Biochemist: The target is a DUF2493 domain-containing protein: MRVLICAGRYYADSRLCRRVLEAFQRLHEVRVVIHGGSQFLGAHIEDWARETGAHIVRYPPNWQLHGKHAERLRNSFMLADSRPDIVLALPGGEDTEELLAQARVRGIQTLSVDAQ

The starting nanobody, numbered sequentially rather than by an antibody scheme, is: QWQLVESGGGLVQAGGSLRLSCTASGFTFSIFPMGWYRQTAGNEREWVAFITNGGSTAYADSVKGRFTISRDNAKNTVYLQMNSLKPEDTAVYYCAAAGSTPRYRFHWGQGTPVTVSS

Folding the sequences together gives this model.
């Protein structure tokens, strides 16, 4: 399974992130982990992927080239290029809504982790 | 042998509620994550919700805010409380648990049908 993991821009709860990923892996074998390079969780997501033997694909925004459009353009390219089977959204609300909307338009299932 | 038995499905009008139950046997329920899935005719099964062994939850966006997954480890039971039901929620609902080796093999119940009339 190819899993895109996203979270709110400032979401940093690495313990919840790890628990959710471990539970998800037990329910489905994860072969590829796709993410947008979150400042707070990106390294933890990649550490988890290495521990489980999953391949890692990262799609950072190009702020210098695209400015305020960088995340939206990255999300469009990321979904088209990586072709995830599912999007798993950690708490993020509005920060992740655009990505989730694009995923739904593409027919990609989205799951959202409850904040608490 | 691992067994999962779903119950609580039926016919309900739109806006109504149902509570699905899934009773597990043959394994140490409390250490495994549990999931609910659903399937309509001619389509692949889709995720509805999952719950970790520690109680953290995730939901499909189509059901978030309307459905609640919970577990009672003393009863080896996972629940799906379904509120504000819509005709598009009509499906056969399955509970699932990750199996042990090899490779997190799923164990599925037979499913419980839910029909939401308009």
């Amino acid at each position: 399974m190819r899993v895109l993991i996203c979270a709110g821009r400032y979401y940093a709860d690495s313990r919840l992130c790890r628990r959710v990923l471990e539970a998800f892996q037990r329910l489905h074998e994860v072969r590829v982990v796709i993410h947008g390079g979150s400042q707070f969780l990106g390294a933890h997501i990649e550490d988890w992927a290495r521990e489980t033997g999953a391949h890692i694909v990262r799609y950072p925004p190009n702020w210098q080239l695209h400015g305020k459009h960088a995340e939206r353009l990255r999300n469009s390219f990321m979904l088209a290029d990586s072709r995830p089977d599912i999007v798993l959204a950690l708490p993020g609300g509005e920060d992740t809504e655009e990505l989730l909307a694009q995923a739904r338009v593409r027919g990609i299932q989205t799951l959202s982790v409850d904040a608490q | 042998q691992w067994q999962l038995v779903e119950s609580g499905g039926g016919l309900v009008q739109a806006g109504g509620s149902l509570r699905l139950s899934c009773t597990a046997s043959g394994f140490t329920f409390s250490i495994f994550p549990m999931g609910w899935y659903r399937q309509t005719a001619g389509n692949e099964r889709e995720w509805v919700a999952f719950i970790t062994n520690g109680g953290s939850t995730a939901y499909a966006d189509s059901v978030k805010g309307r459905f609640t997954i919970s577990r009672d480890n003393a009863k080896n039971t996972v629940y799906l409380q379904m509120n504000s039901l819509k005709p598009e929620d009509t499906a056969v609902y399955y509970c699932a648990a990750a199996g042990s080796t090899p490779r997190y093999r799923f164990h599925w119940g037979q499913g419980t049908p839910v029909t939401v009339s308009s």

Structural biologist: All structures and binding effects here are predictions from modelled interfaces, not measurements.

Biochemist: What does Y59N/A97W do to the nanobody?

Structural biologist: The pair is predicted to be neutral, so the starting design remains the running best. In CDR2, Y59 makes a backbone hydrogen bond with target S112 and rests against target D114. Asparagine keeps the backbone bond and replaces the packing with a hydrogen bond to D114, possibly an even trade. Position 97 in CDR3 only grazes target L27, whether it is alanine or tryptophan.

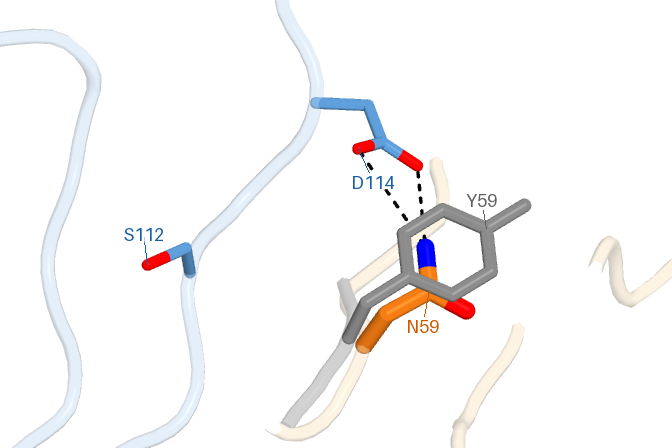
Y59N beside target S112 and D114, with the old side chain gray, the new one orange and target residues blue. Dashes in these pictures mark polar contacts in a single prediction; the text goes by what most predictions agree on, which may be fewer bonds.

Biochemist: What about P33V/T52N?

Structural biologist: That design is predicted to bind much more weakly. P33 in CDR1 sits against A23, R26 and L27 on a target helix, and T52 in CDR2 also meets A23. The variant cannot be placed reliably on the target, so its contacts are unknown, and neither mutation can be blamed alone.

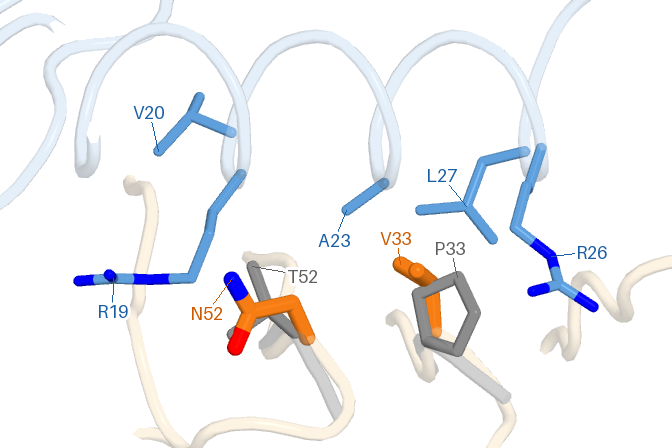
P33V/T52N overlaid on the earlier design's pose, near target A23, R26 and L27.

Biochemist: And S56D, in CDR2?

Structural biologist: It is predicted to be beneficial, and this design becomes the running best. Serine hardly reaches target L16 and R19, whereas aspartate packs against L16 and forms a salt bridge with R19. Pairing with that positive charge probably explains the gain, which comes despite a lost hydrogen bond between nanobody W47 and target H28.

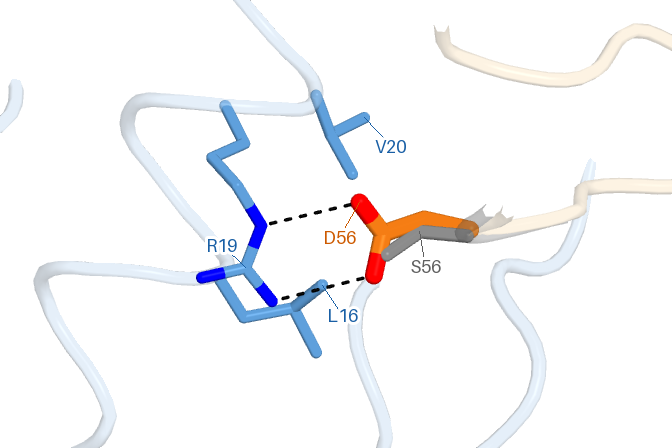
S56D with target L16, R19 and V20.

Biochemist: With D56 in place, how does Y59W fare?

Structural biologist: The predicted effect is strongly negative. Tryptophan keeps the backbone bond to target S112 but loses tyrosine's packing against target D114. The asparagine seen earlier still had a contact with D114, so this position may need a side chain that can engage that residue, which the larger ring seems unable to do.

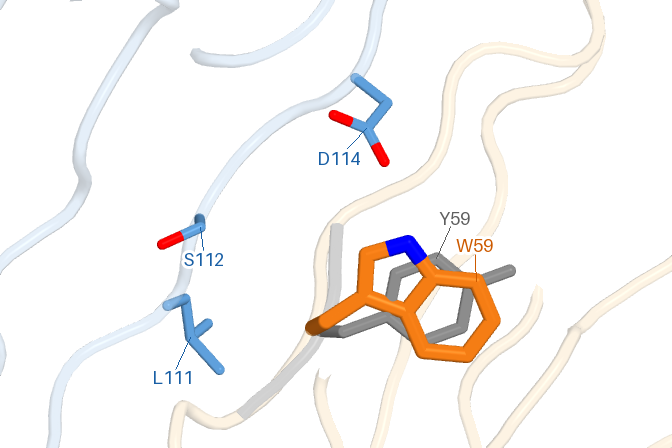
Y59W with target L111, S112 and D114.

Biochemist: What happens with P33L?

Structural biologist: It is predicted to destabilize the complex greatly. Leucine still touches target A23 and L27 but gives up proline's contact with R26. Nanobody F50 also loses its packing against target V20, F24 and L88. I would infer that leucine fits the helix differently from the compact proline ring and disturbs the neighbouring hydrophobic contacts.

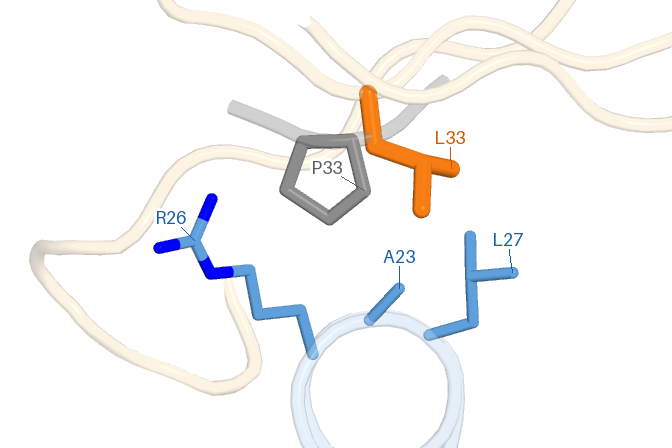
P33L with target A23, R26 and L27.

Biochemist: Back at position 56, what does D56Q do?

Structural biologist: This design is predicted to bind more weakly, so D56 stays. Glutamine lies against both target L16 and R19, but its neutral amide cannot replace the salt bridge, and nanobody F50 loses contact with target L88. Together with the serine comparison, that suggests the negative charge matters more than simply reaching the helix.

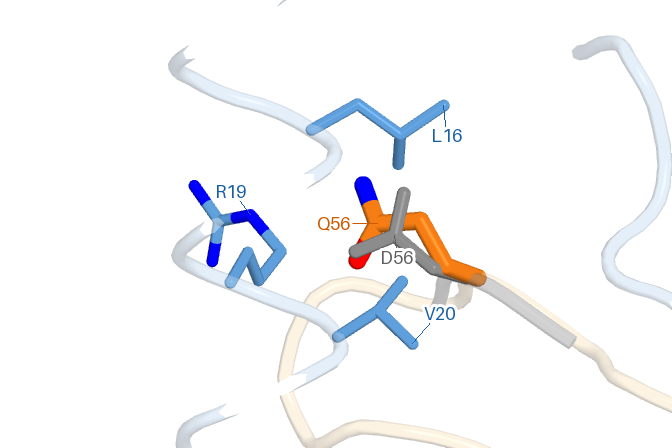
D56Q with target L16, R19 and V20.

Biochemist: How about Y59D/R103Y?

Structural biologist: The combination is predicted to be very harmful. In the running best, Y59 contacts target S112 and D114, while R103 in CDR3 has no consistent partner. No dependable arrangement emerges for the variant. An aspartate at 59 might be repelled by target D114, but that is conjecture, and its effect cannot be separated from that of R103Y.

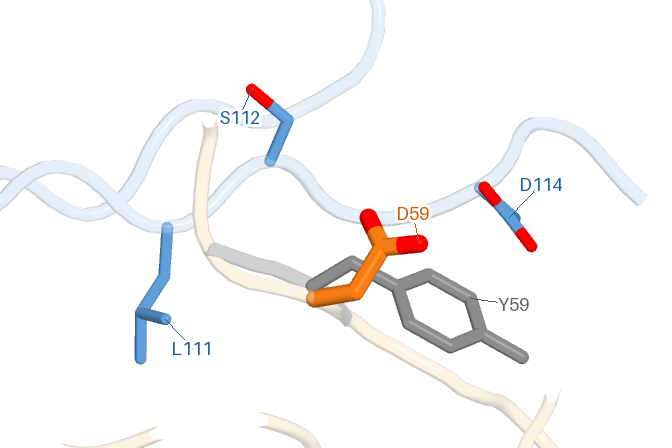
Y59D superimposed on the earlier design's pose, with target L111, S112 and D114.

Biochemist: F50Y adds a hydroxyl in CDR2. What is the result?

Structural biologist: Binding is predicted to be far weaker. F50 sits on a hydrophobic patch formed by target V20, F24, L27, L88 and L111, where the helix meets the strands. The tyrosine variant has no trustworthy placement to inspect. A plausible reason is that the patch offers neither room nor a hydrogen-bond partner for a buried hydroxyl.

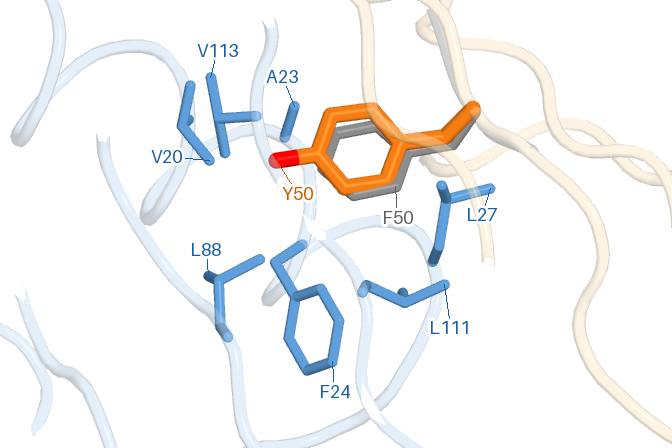
F50Y overlaid on the earlier design's pose, among target V20, F24, L27, L88 and L111.

Biochemist: What comes of N53D/G54A, in the same loop?

Structural biologist: The predicted effect is positive, and both mutations join D56 in the running best. The contacts explain little: position 53 has no stable target contact before or after, and A54 only brushes target R19, where glycine had no steady partner. Extra negative charge may suit this arginine-bearing helix, or alanine may stiffen the loop, but neither mutation can take the credit alone.

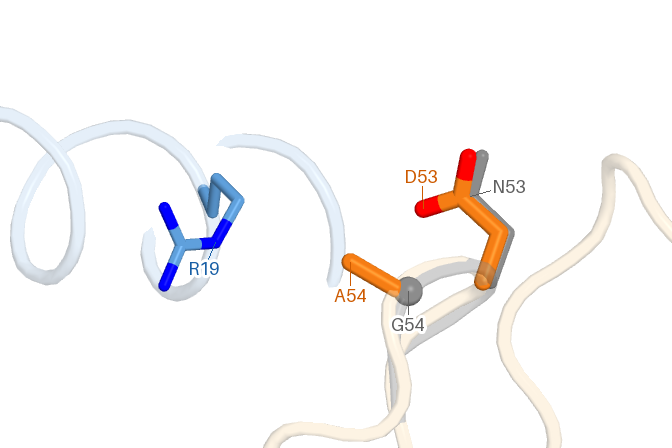
N53D/G54A with target R19.

Biochemist: On that background, what does P33E do?

Structural biologist: It is predicted to be deleterious. Glutamate keeps proline's contacts with target A23, R26 and L27 and adds a salt bridge to R26. However, that arginine loses its hydrogen bond to the backbone of nanobody I31 and its packing with nanobody F32. The new charge pair apparently does not make up for disturbing the way CDR1 already holds R26.

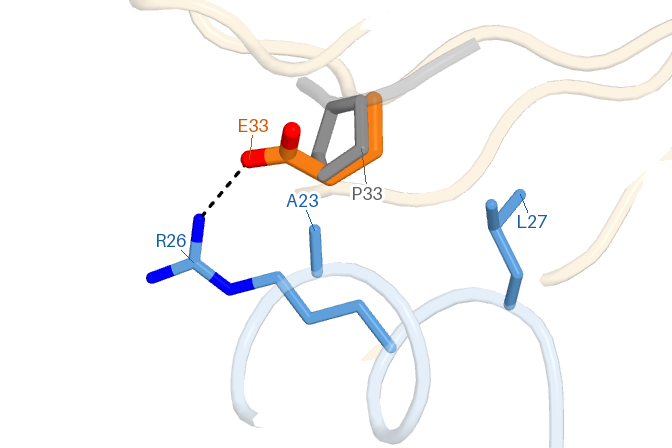
P33E with target A23, R26 and L27.

Biochemist: And P33L, now that D53 and A54 are present?

Structural biologist: Again the design is predicted to bind much more weakly. Leucine retains target A23 and L27 but loses R26. Elsewhere, nanobody F32, F50 and T52 lose their contacts with target R26, V20 and A23, respectively. A salt bridge appears between nanobody D53 and target R26, but it seems a poor exchange for that packing along the helix.

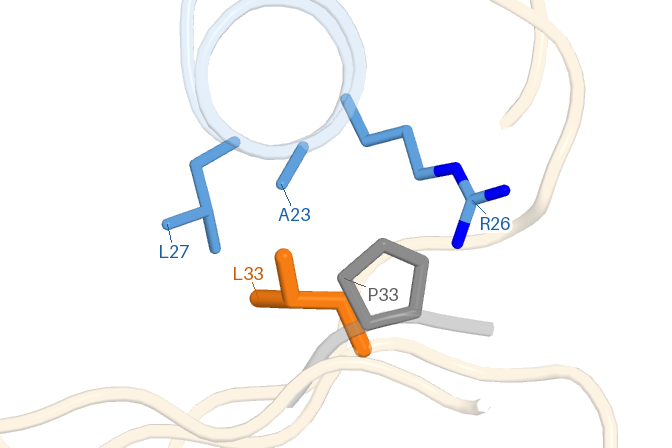
P33L beside target A23, R26 and L27.

Biochemist: What is the prediction for F50R/A98Y?

Structural biologist: Together they are predicted to destabilize the complex severely. F50 covers the target's hydrophobic patch, and A98 in CDR3 lies against target R26 and L27. The variant's position is too uncertain to assign new contacts. Arginine would bring a charge into a nonpolar site and tyrosine could crowd the helix, so either or both may be responsible.

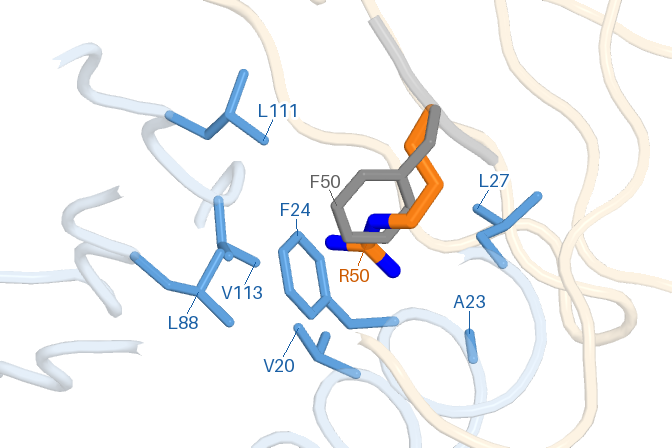
F50R placed on the earlier design's pose, among target V20, F24, L27, L88 and L111.

Biochemist: How does A54Y compare with the running best?

Structural biologist: It is predicted to be harmless but no improvement, so A54 is kept. Tyrosine packs against target R19, which alanine only skims. There appears to be room for a large side chain here, though the added contact brings no predicted gain.

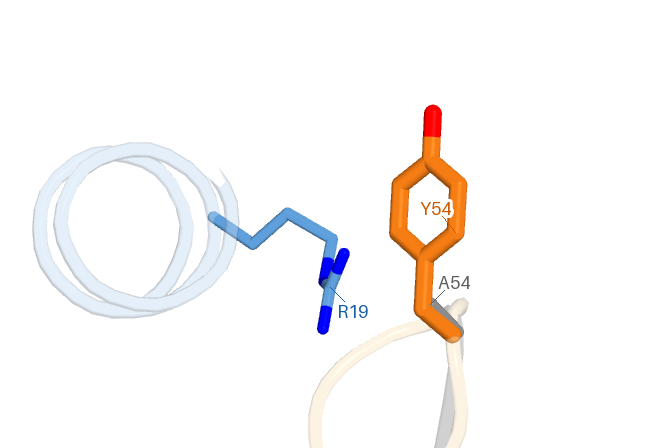
A54Y with target R19.

Biochemist: What about F106P, in CDR3?

Structural biologist: This design is predicted to bind more tightly and becomes the running best. Phenylalanine contacts target L27 and H28, while proline touches only L27. The contacts alone do not account for the gain. Perhaps the aromatic ring is too bulky here, or proline favors a suitable loop shape.

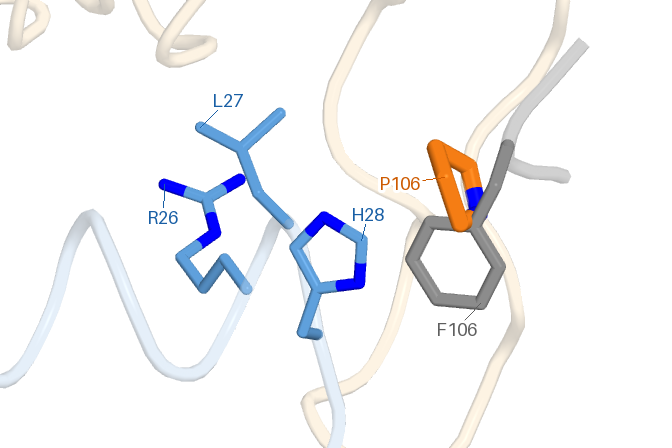
F106P with target R26, L27 and H28.

Biochemist: From there, what does P33M/T57I do?

Structural biologist: Predicted binding is essentially unchanged, and the pair is not carried forward. Methionine preserves proline's contacts with target A23, R26 and L27. In CDR2, isoleucine keeps T57's backbone bond with target D114 but loses its additional hydrogen bond to that residue. Target R26 gains a salt bridge with nanobody D53 and a hydrogen bond with the backbone of nanobody A98. Meanwhile, nanobody F50 loses target V20 and L111, and nanobody T52 loses target A23. These changes may cancel out, but the effect of each mutation alone is unknown.

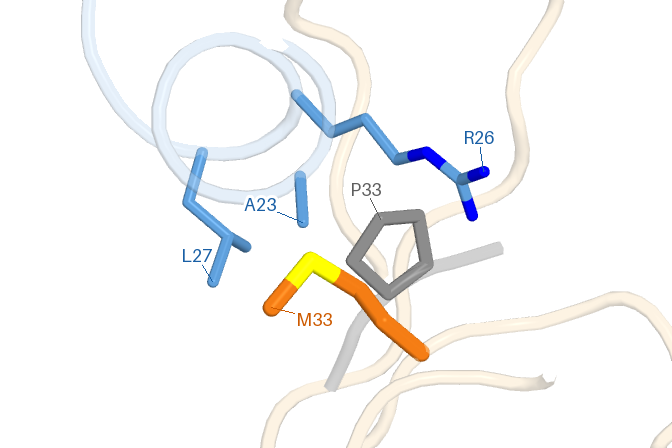
P33M with target A23, R26 and L27.

Biochemist: And A98W?

Structural biologist: The predicted effect is large and negative. Like alanine, tryptophan packs against target R26 and L27, and it even adds a hydrogen bond to the L27 backbone, so the contacts do not explain the result. Its bulk may be hard to accommodate so close to the helix. That would also fit the design containing A98Y, although F50 changes there too.

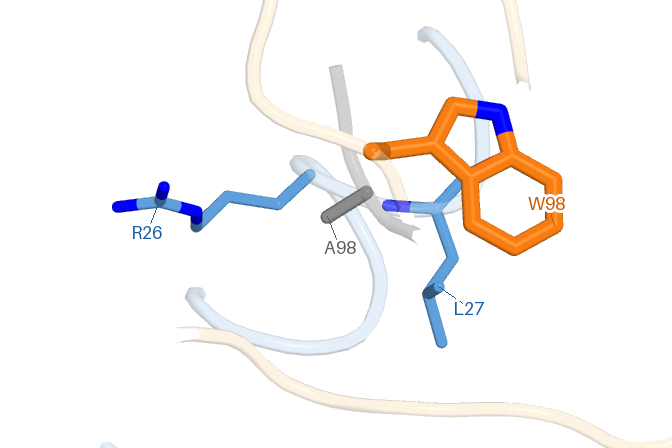
A98W with target R26 and L27.

Biochemist: What does P106I do?

Structural biologist: It is predicted to be neutral, so P106 stays. Isoleucine keeps the contact with target L27 and restores the one with H28. This suggests that the gain from F106P depends neither on releasing H28 nor on anything unique to proline. A side chain smaller than phenylalanine may be enough.

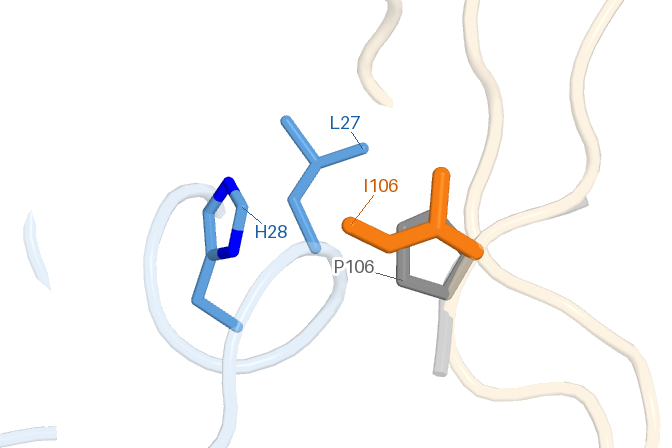
P106I with target L27 and H28.

Biochemist: Which design is best overall?

Structural biologist: The one carrying N53D/G54A/S56D/F106P. It is predicted to bind far more tightly than the starting nanobody, and its interface is modelled with confidence. Its sequence is: QWQLVESGGGLVQAGGSLRLSCTASGFTFSIFPMGWYRQTAGNEREWVAFITDAGDTAYADSVKGRFTISRDNAKNTVYLQMNSLKPEDTAVYYCAAAGSTPRYRPHWGQGTPVTVSS

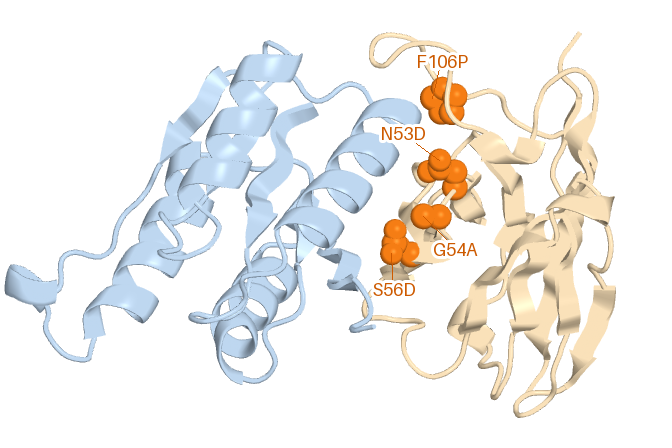
The whole final complex, with the target pale blue, the nanobody pale orange and side chains that differ from the start as orange spheres.

Biochemist: So what does this target want from a binder?

Structural biologist: The predictions favor a hydrophobic centre, with nanobody W47 and F50 covering the patch around target F24, L27 and L111, and phenylalanine preferred at 50. On one side, nanobody T57 and Y59 pair through their backbones with target D114 and S112, while framework D61 forms a salt bridge with target R104. On the other, framework Y37 hydrogen-bonds to target H28. Positions 37, 47 and 61 are never varied, so their importance is inferred from contacts alone.

Along the target helix, the predictions favor compact P33 and A98 against target R26 and L27, an aspartate at 56 facing target R19, and proline or isoleucine at 106. Nanobody D53 and A54 are favored as a pair. The changes to avoid are polar or charged groups at 50, a bulky ring at 98, tryptophan and possibly aspartate at 59, and leucine or glutamate at 33, although methionine is tolerated there alongside T57I. An added contact is not enough to improve predicted binding, especially when it comes at the expense of neighbouring ones.